A tryptophan on a surface loop is the landmark of this binding site, which is also rich in arginines and lysines. It belongs to a pyridoxamine 5'-phosphate oxidase family protein from Actinomycetes, the target of a 78-residue minibinder.

Target sequence: MTSPPFDIDAFLGRPLTARVATDGPTVRPVWFLWEEGAFWILTGPWTKLFHRVSAEPRLALVVDVCDIDTGLVRQVIARGRAELVPFDVARGRRKLVRYLGPDESRWDARFVHYLRDDPQARGTVWLRLTPSSLTAHDLSYAVLEDAESTPTLLNLNG

Starting binder: MMTIAEMLKDDDKLDEIFNEVVKNASDDATPEELFEAFLEAVKEASGGEEPTEEQIEALRAFAIRYLMRPVLNGQPVV

Here is the predicted structure of the unmutated complex.
């Protein structure tokens, strides 16, 4: 049994994008909410993701950061089967707050319309992924700063 | 045959057309290619009626409610 190399819940609580791989093969960037031990991804029949997981529910998902200034590299990789679950407006709002901030008056109107226009009537659903496997890797490396070594000017006055 | 004007008053019909276009599209289709395919599907469903410029803009407004440009990232999935 191996302890995770970092706090996975804290990592997945950040407003990062995930890359979801489905049969095809295809891969798409998505926003997500990590709650209740699952990834929650908004989808519906207007997306390729919806049709791909409806036909073949096995998928993989990665969330990562890579910061070349600090050398920070972290990854969470999940695998499992997609479940299409009825849309819940409250969970939808929590996801959008994470990415857009808590002041809904500043949101692009397109996001507000998703919550106001009765998304269930438009076929909006949650794609829920409860991971059958979830692994984390810390691949961070040292970024060596140039030594502060202005040569001392040697004064050889003779 | 439903006219384009009638379709613009029937969101369920437009949803049906748009969703079928997405289902059949290439995985690599851009939002612009999807919209062009949507316009062609609307024309076909109306028996070949050509949309006016005003109708094209209304169909674009419909499609944009569910499409995200890459710069906005992540909602809905492209």
């Amino acid at each position: 049994m191996t302890s995770p190399p970092f706090d996975i819940d804290a990592f997945l609580g950040r407003p990062l994008t995930a890359r979801v791989a489905t049969d095809g093969p295809t891969v798409r960037p998505v926003w997500f909410l990590w709650e209740e031990g699952a990834f929650w991804i908004l989808t519906g029949p207007w997306t390729k993701l919806f049709h791909r997981v409806s036909a073949e529910p096995r998928l993989a998902l990665v969330v990562d950061v890579c910061d070349i200034d600090t050398g920070l590299v972290r990854q969470v990789i999940a695998r499992g089967r997609a479940e299409l679950v009825p849309f819940d407006v409250a969970r939808g709002r929590r996801k959008l707050v994470r990415y857009l901030g808590p002041d809904e008056s500043r949101w692009d109107a397109r996001f507000v319309h998703y919550l106001r226009d009765d998304p269930q009537a438009r076929g909006t659903v949650w794609l829920r992924l409860t991971p059958s496997s979830l692994t984390a890797h810390d691949l961070s490396y040292a970024v060596l700063e140039d030594a502060e070594s202005t040569p001392t000017l040697l004064n050889l006055n003779g | 045959m439903m006219t384009i004007a009638e379709m613009l008053k029937d969101d369920d019909k437009l949803d049906e057309i748009f969703n079928e276009v997405v289902k059949n599209a290439s995985d690599d289709a851009t939002p612009e290619e999807l919209f062009e395919a949507f316009l062609e599907a609307v024309k076909e469903a109306s028996g070949g009626e050509e949309p006016t410029e005003e109708q094209i803009e209304a169909l674009r407004a419909f499609a944009i409610r569910y499409l995200m440009r890459p710069v906005l990232n992540g909602q809905p999935v492209v």

All structures here are computed, and each mutation's effect is inferred from how a prediction model rates the interface, not from measurement.

At the start, binder F18, V22 and Y66 gather around that tryptophan, target W46. Binder D11 and D15 form salt bridges with target R122, and binder D27 with target R28 and R52. Every mutation below is in the binder, and each variant is built from and compared with the running best.

Problem: What happens when I64E and P70A are made together in helix 4?

Solution: The modelled interface improves, and this variant becomes the running best. Position 64 has no steady target contact before or after, while A70 gains a glancing touch on target W46. Removing a proline may regularize the helix, but neither mutation can be credited alone.

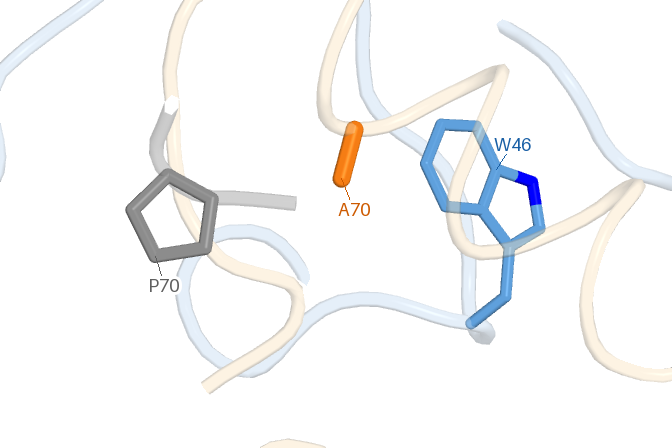
P70A near target W46, with the old binder laid onto the new pose; the old side chain is gray, the new one orange and target residues blue. In every panel, a dashed line is a polar contact in that particular model; a bond that most other predictions lack is treated as absent in the text.

Problem: How does the binder fare with K23N in helix 2 and D27S in the following loop?

Solution: Computed binding drops sharply, and both are discarded. K23 lay against target H51 and made a backbone hydrogen bond to target K48, while D27 paired with target R28 and R52. The variant cannot be placed reliably, so lost charge pairing is only a plausible cause.

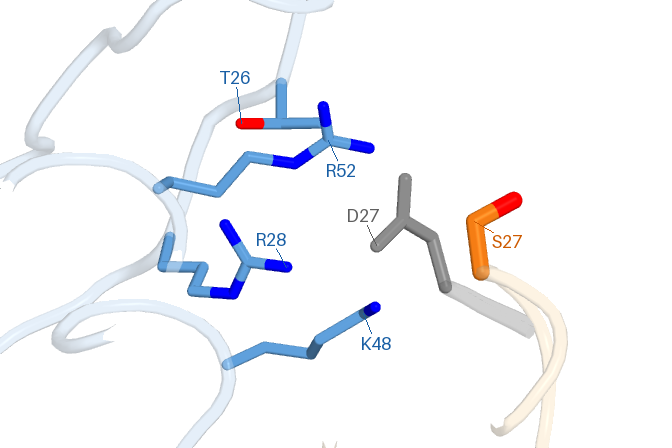
D27S laid onto the earlier pose, with target T26, R28, K48 and R52.

Problem: What follows from combining F18M in helix 2 with V71A in helix 4?

Solution: The pair is predicted to be strongly deleterious and is not kept. F18 rested on target W46, and V71 grazed target W31 and F111. No trustworthy binding mode emerges, and the loss of the ring cannot be separated from the loss of the valine.

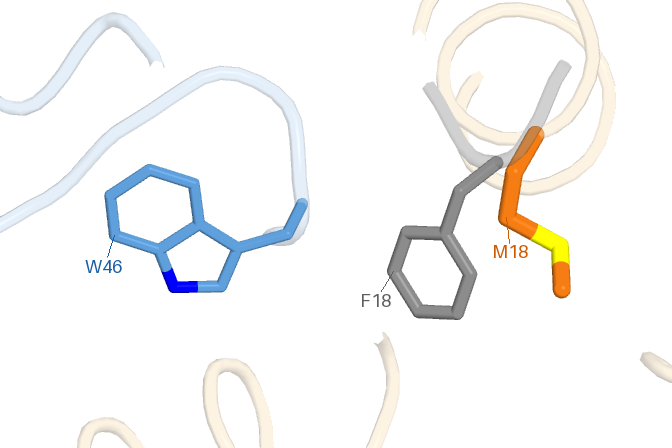
F18M beside target W46.

Problem: What does V22Y, an aromatic ring in helix 2, do?

Solution: It underperforms badly in silico, so valine stays. V22 fits against target W46, T47 and K48, whereas the tyrosine variant finds no convincing position. The ring is probably too large for this spot on the loop.

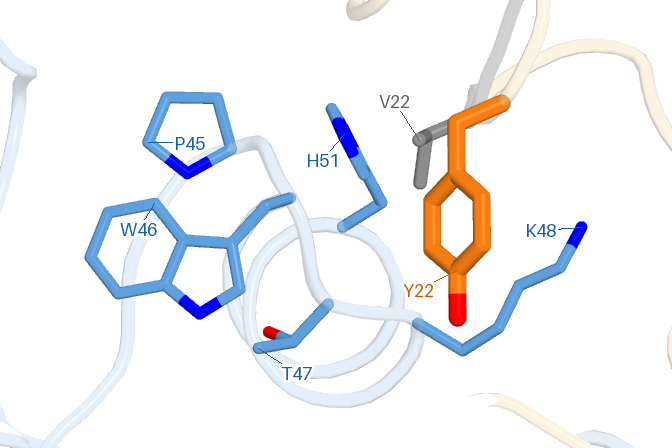
V22Y with target P45, W46, T47, K48 and H51.

Problem: How does the loop mutation D27L fare by itself?

Solution: The modelled interface deteriorates severely, and aspartate is retained. D27 touches target T26 and bridges target R28 and R52. Leucine has a similar shape but no charge, and with it the docking becomes uncertain, suggesting that these arginines need an acidic partner.

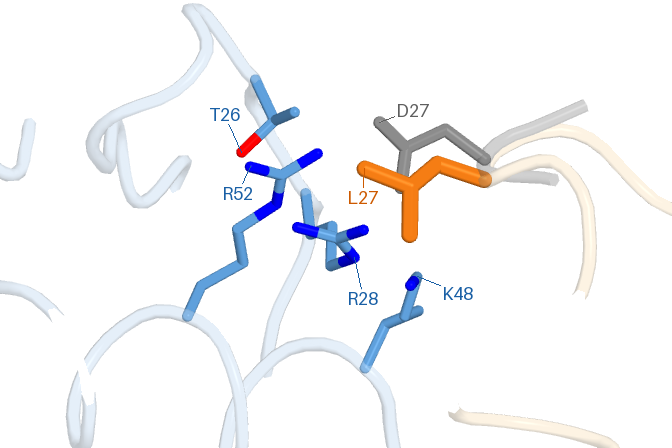
D27L laid onto the earlier pose, among target T26, R28, K48 and R52.

Problem: Is F18V, a smaller hydrophobic residue in helix 2, expected to help or hurt?

Solution: It is expected to hurt and is set aside. Phenylalanine leaned on target W46, which valine hardly reaches. Farther away, binder N73 loses its backbone hydrogen bond with target W31, and binder Q75 and P76 leave target V30 and P29. The ring may help seat the whole binder at this stage.

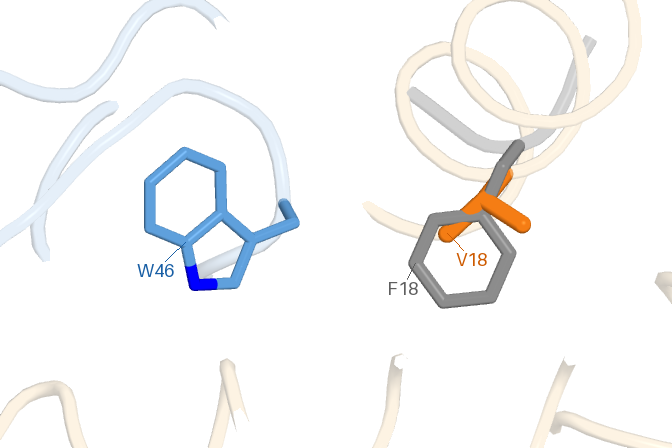
F18V next to target W46.

Problem: What if E64R and R69L rearrange the charges of helix 4?

Solution: Computed binding goes far down, leaving the running best unchanged. E64 had no steady target contact, but R69 lay against target W46 and R122, despite sharing the latter's charge. That packing may outweigh the repulsion, though two mutations and an unreliable pose leave the cause open.

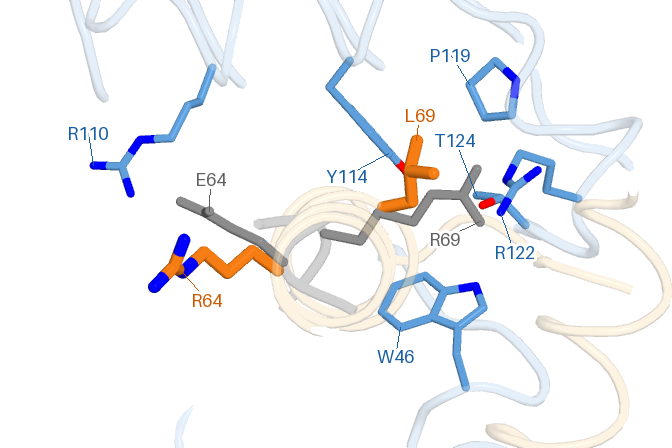
R69L and E64R laid onto the earlier pose, with target W46, R110, Y114 and R122.

Problem: What comes of V77A in the binder's tail?

Solution: This variant outperforms the running best in silico and replaces it. V77 shared a backbone hydrogen bond with target K48, while A77 only brushes target W46. These contacts do not explain the gain.

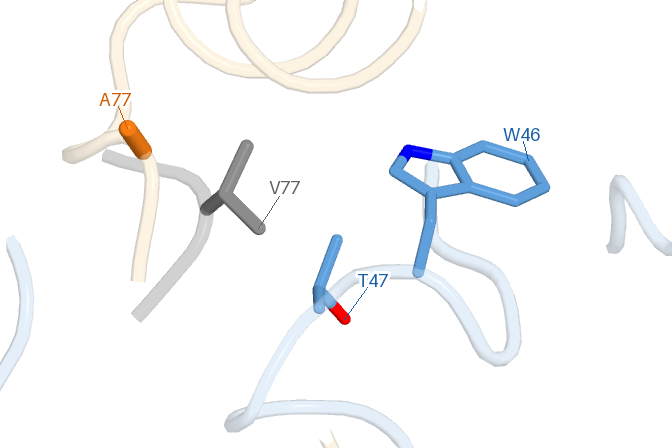
V77A with target W46 and T47.

Problem: What does V71A do in helix 4 without an accompanying mutation?

Solution: It is predicted to be about neutral, and valine remains. In this background neither side chain holds a steady target contact, which may be why trimming matters little. Binder V22 loses its contacts with target K48 at no evident cost.

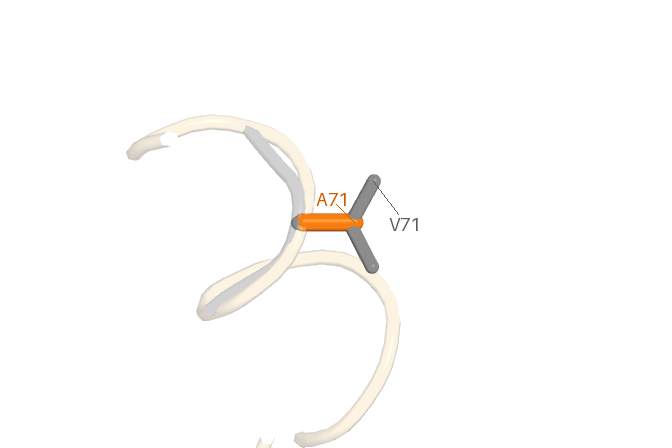
V71A, with no target residue close enough to be drawn.

Problem: How does the tail respond to Q75I, from polar to hydrophobic?

Solution: The modelled interface deteriorates greatly, and the mutation is dropped. Q75 touched target V30 and hydrogen-bonded to the backbone of target L42. Isoleucine instead meets target R28, T47 and L49, while hydrogen bonds from binder N73 to target K95 and binder V78 to target R28 disappear. Packing apparently cannot replace this polar anchoring.

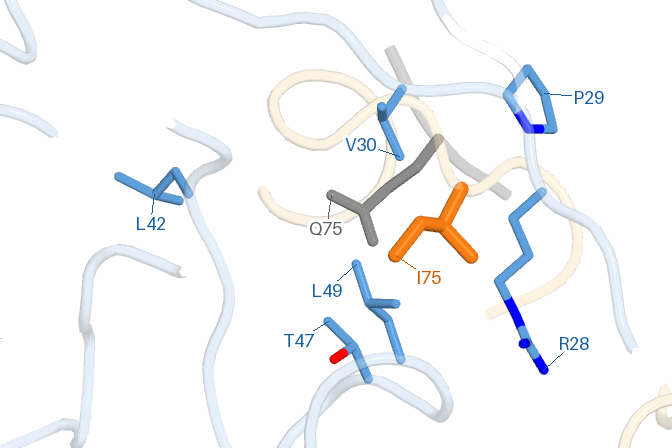
Q75I among target R28, P29, V30, L42, T47 and L49.

Problem: What is the effect of M68I in helix 4?

Solution: Computed binding goes down, so methionine is kept. Isoleucine adds target F111 and Y114 to the existing contact with target R110. However, binder Y66 loses a hydrogen bond to target R122, and binder V78 comes off target K48. The local gain may come at the expense of fit elsewhere.

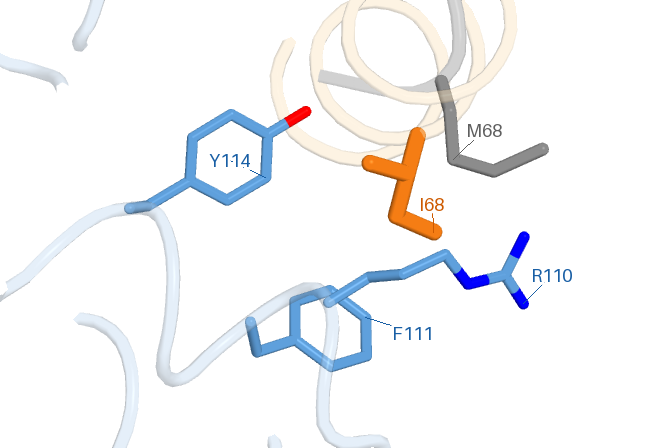
M68I with target R110, F111 and Y114.

Problem: How do V22E in helix 2, R69T in helix 4 and P76W in the tail perform together?

Solution: They are expected to hurt considerably, and none is carried forward. V22 and R69 both lay on target W46, and P76 on target R28 and P29. All three packing residues change size or polarity, and no dependable pose remains to show which matters most.

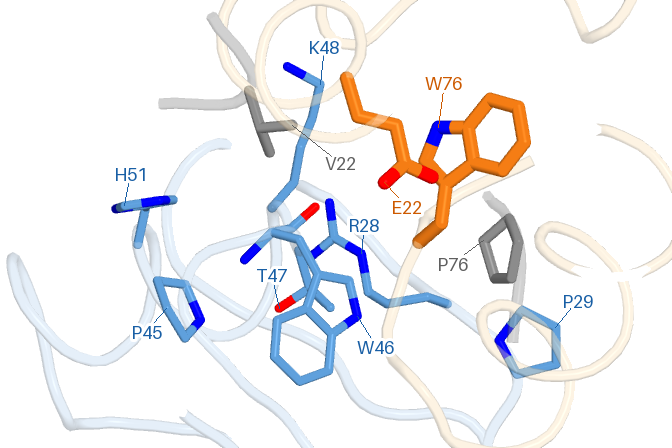
V22E and P76W with target R28, P29, W46, T47 and K48.

Problem: What does shortening an acid in helix 3, E33D, do?

Solution: It is predicted to be beneficial and joins the running best. Neither acid steadily contacts the target, so the effect is presumably indirect. Binder D12 replaces D11 in pairing with target R122, and binder A70 settles on target W46 as F18 and V22 leave it. These shifts offer no clear explanation.

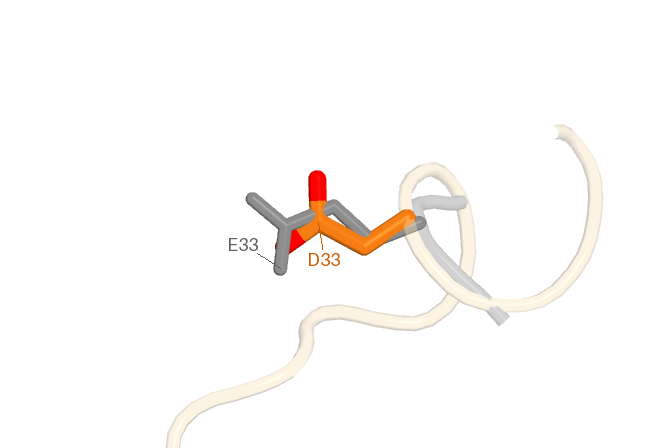
E33D, with no target residue near enough to be shown.

Problem: What results from V22I in helix 2 plus Q75S and A77I in the tail?

Solution: Computed binding goes up, and all three are carried forward. I22 reaches target W46 as well as T47 and K48. S75 stays against target V30, with its hydrogen bond going to the backbone of target P29 instead of L42. I77 adds packing on target W46 and keeps a backbone bond with target K48 that A77 has by now formed.

Elsewhere, binder V71 engages target R110 and F111, and binder L72 trades target R110 for Y114, though A70 and N73 each lose a contact. Fuller coverage of the tryptophan may contribute, but no mutation is isolated.

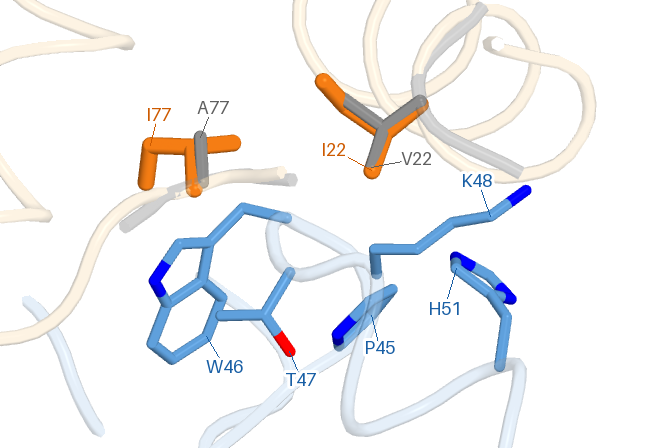
V22I and A77I with target P45, W46, T47, K48 and H51.

Problem: What if D15F exchanges an acid in helix 2 for an aromatic ring?

Solution: The variant underperforms by a wide margin in silico and is discarded. The salt bridge with target R122 gives way to packing on target W46 and R122, and the binder shifts. Binder D11 picks up the arginine, but binder N73 loses its bond to the backbone of target L42. D15 seems to help hold the pose.

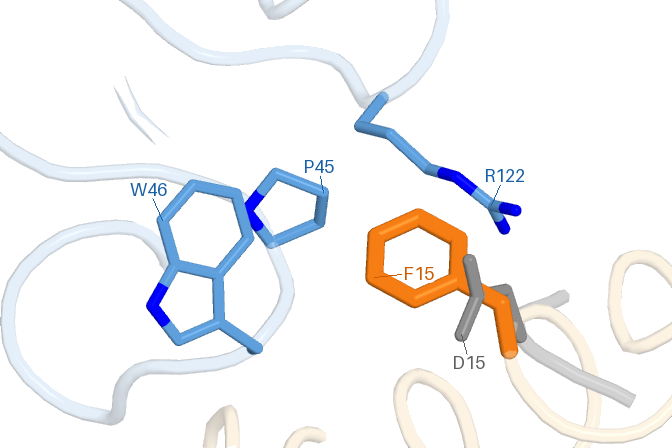
D15F near target P45, W46 and R122.

Problem: How does I22L, a swap between isomers in helix 2, turn out?

Solution: It is predicted to be highly deleterious, so isoleucine stays. Leucine still meets target W46, T47 and K48, and that lysine even gains a backbone hydrogen bond from L22 and a salt bridge with binder D27. The contacts do not account for the loss, though a preference for beta-branched side chains would fit the variants tried here.

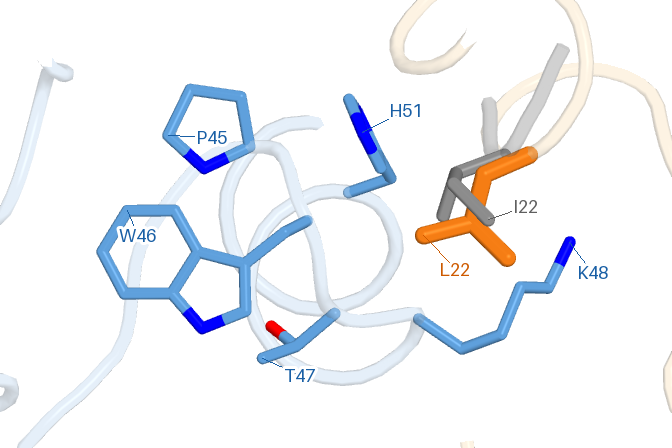
I22L beside target P45, W46, T47, K48 and H51.

Problem: What does Y66M do in helix 4?

Solution: The modelled interface deteriorates markedly, and tyrosine is retained. Y66 rested on target W46, while methionine merely skims target W46 and R122. Binder F18 returns to the tryptophan, but V71 leaves target R110 and F111, and binder N73 releases target K95. A rigid ring probably supports this helix better than a flexible chain.

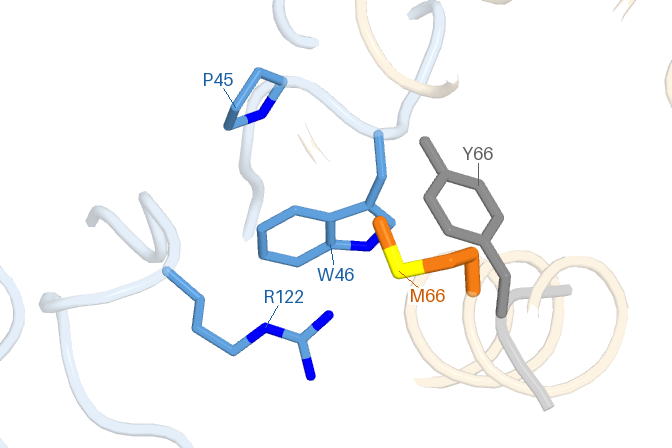
Y66M with target P45, W46 and R122.

Problem: How does V71A in helix 4 fare on the present running best?

Solution: This time computed binding falls steeply, and valine is kept. V71 now sits against target R110 and F111, contacts that alanine loses. The salt bridge of binder D15 and hydrogen bonds of binder N73 and S75 go too. The once neutral mutation seems costly now that the valine has joined the interface.

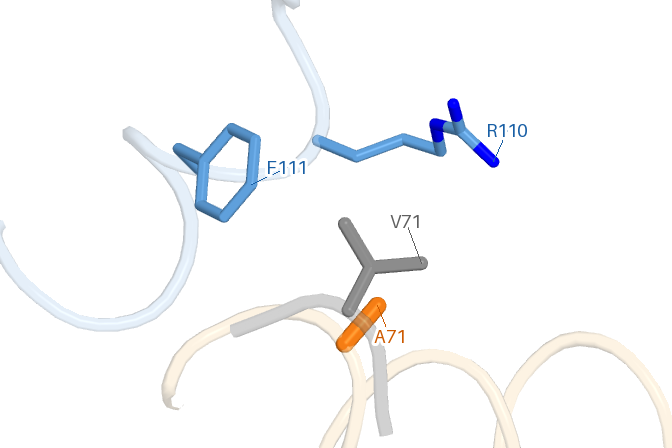
V71A with target R110 and F111.

Problem: What is the outcome of N19F in helix 2?

Solution: It is expected to hurt a great deal and is not adopted. Asparagine touched target P45, and phenylalanine reaches target W46 as well. Despite other new contacts, binder I77 leaves that tryptophan and binder V71 leaves target R110. The added ring may crowd a surface that is already occupied.

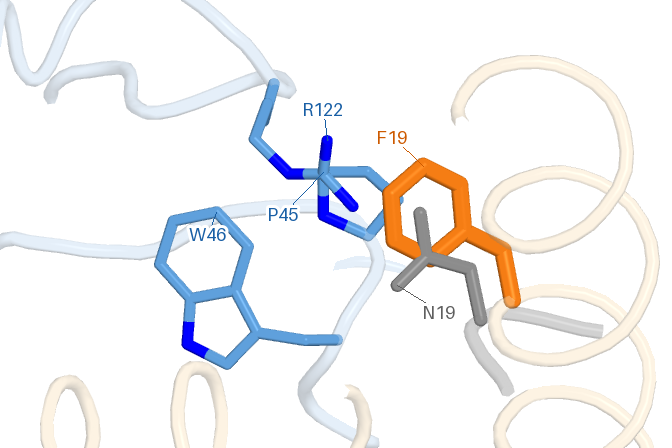
N19F near target P45, W46 and R122.

The overall best design carries V22I, E33D, I64E, P70A, Q75S and V77I, the last by way of alanine. It far outperforms the start in silico, and its interface is predicted with confidence.

Final binder: MMTIAEMLKDDDKLDEIFNEVIKNASDDATPEDLFEAFLEAVKEASGGEEPTEEQIEALRAFAERYLMRAVLNGSPIV

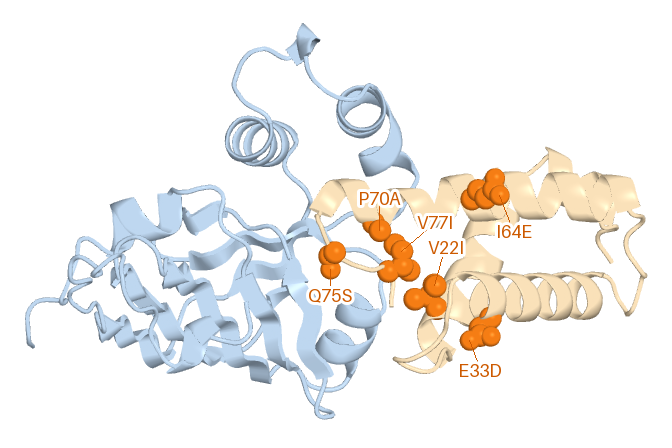
The final complex, with the target pale blue, the binder pale orange and side chains that differ from the start as orange spheres.

Against this target, the predictions favor a closely fitted surround for W46 and its loop: a beta-branched hydrophobic residue at binder position 22 and an aromatic ring at 66, joined in the best design by R69 and I77. They favor acids at binder positions 15 and 27, the first facing target R122 and the second target R28 and R52.

Binder V71 and L72 supply aliphatic packing across target R110, F111 and Y114. Binder N73 and the tail add hydrogen bonds, many to the target's backbone, and position 75 is best served by a polar side chain such as serine or glutamine.

The predictions disfavor aromatic rings at binder positions 15, 19 and 22, leucine at 22 or 27, isoleucine at 68 or 75, and shrinking F18, Y66 or V71 while they pack on the target. Extra local contact is a poor guide when it costs hydrogen bonds or packing elsewhere.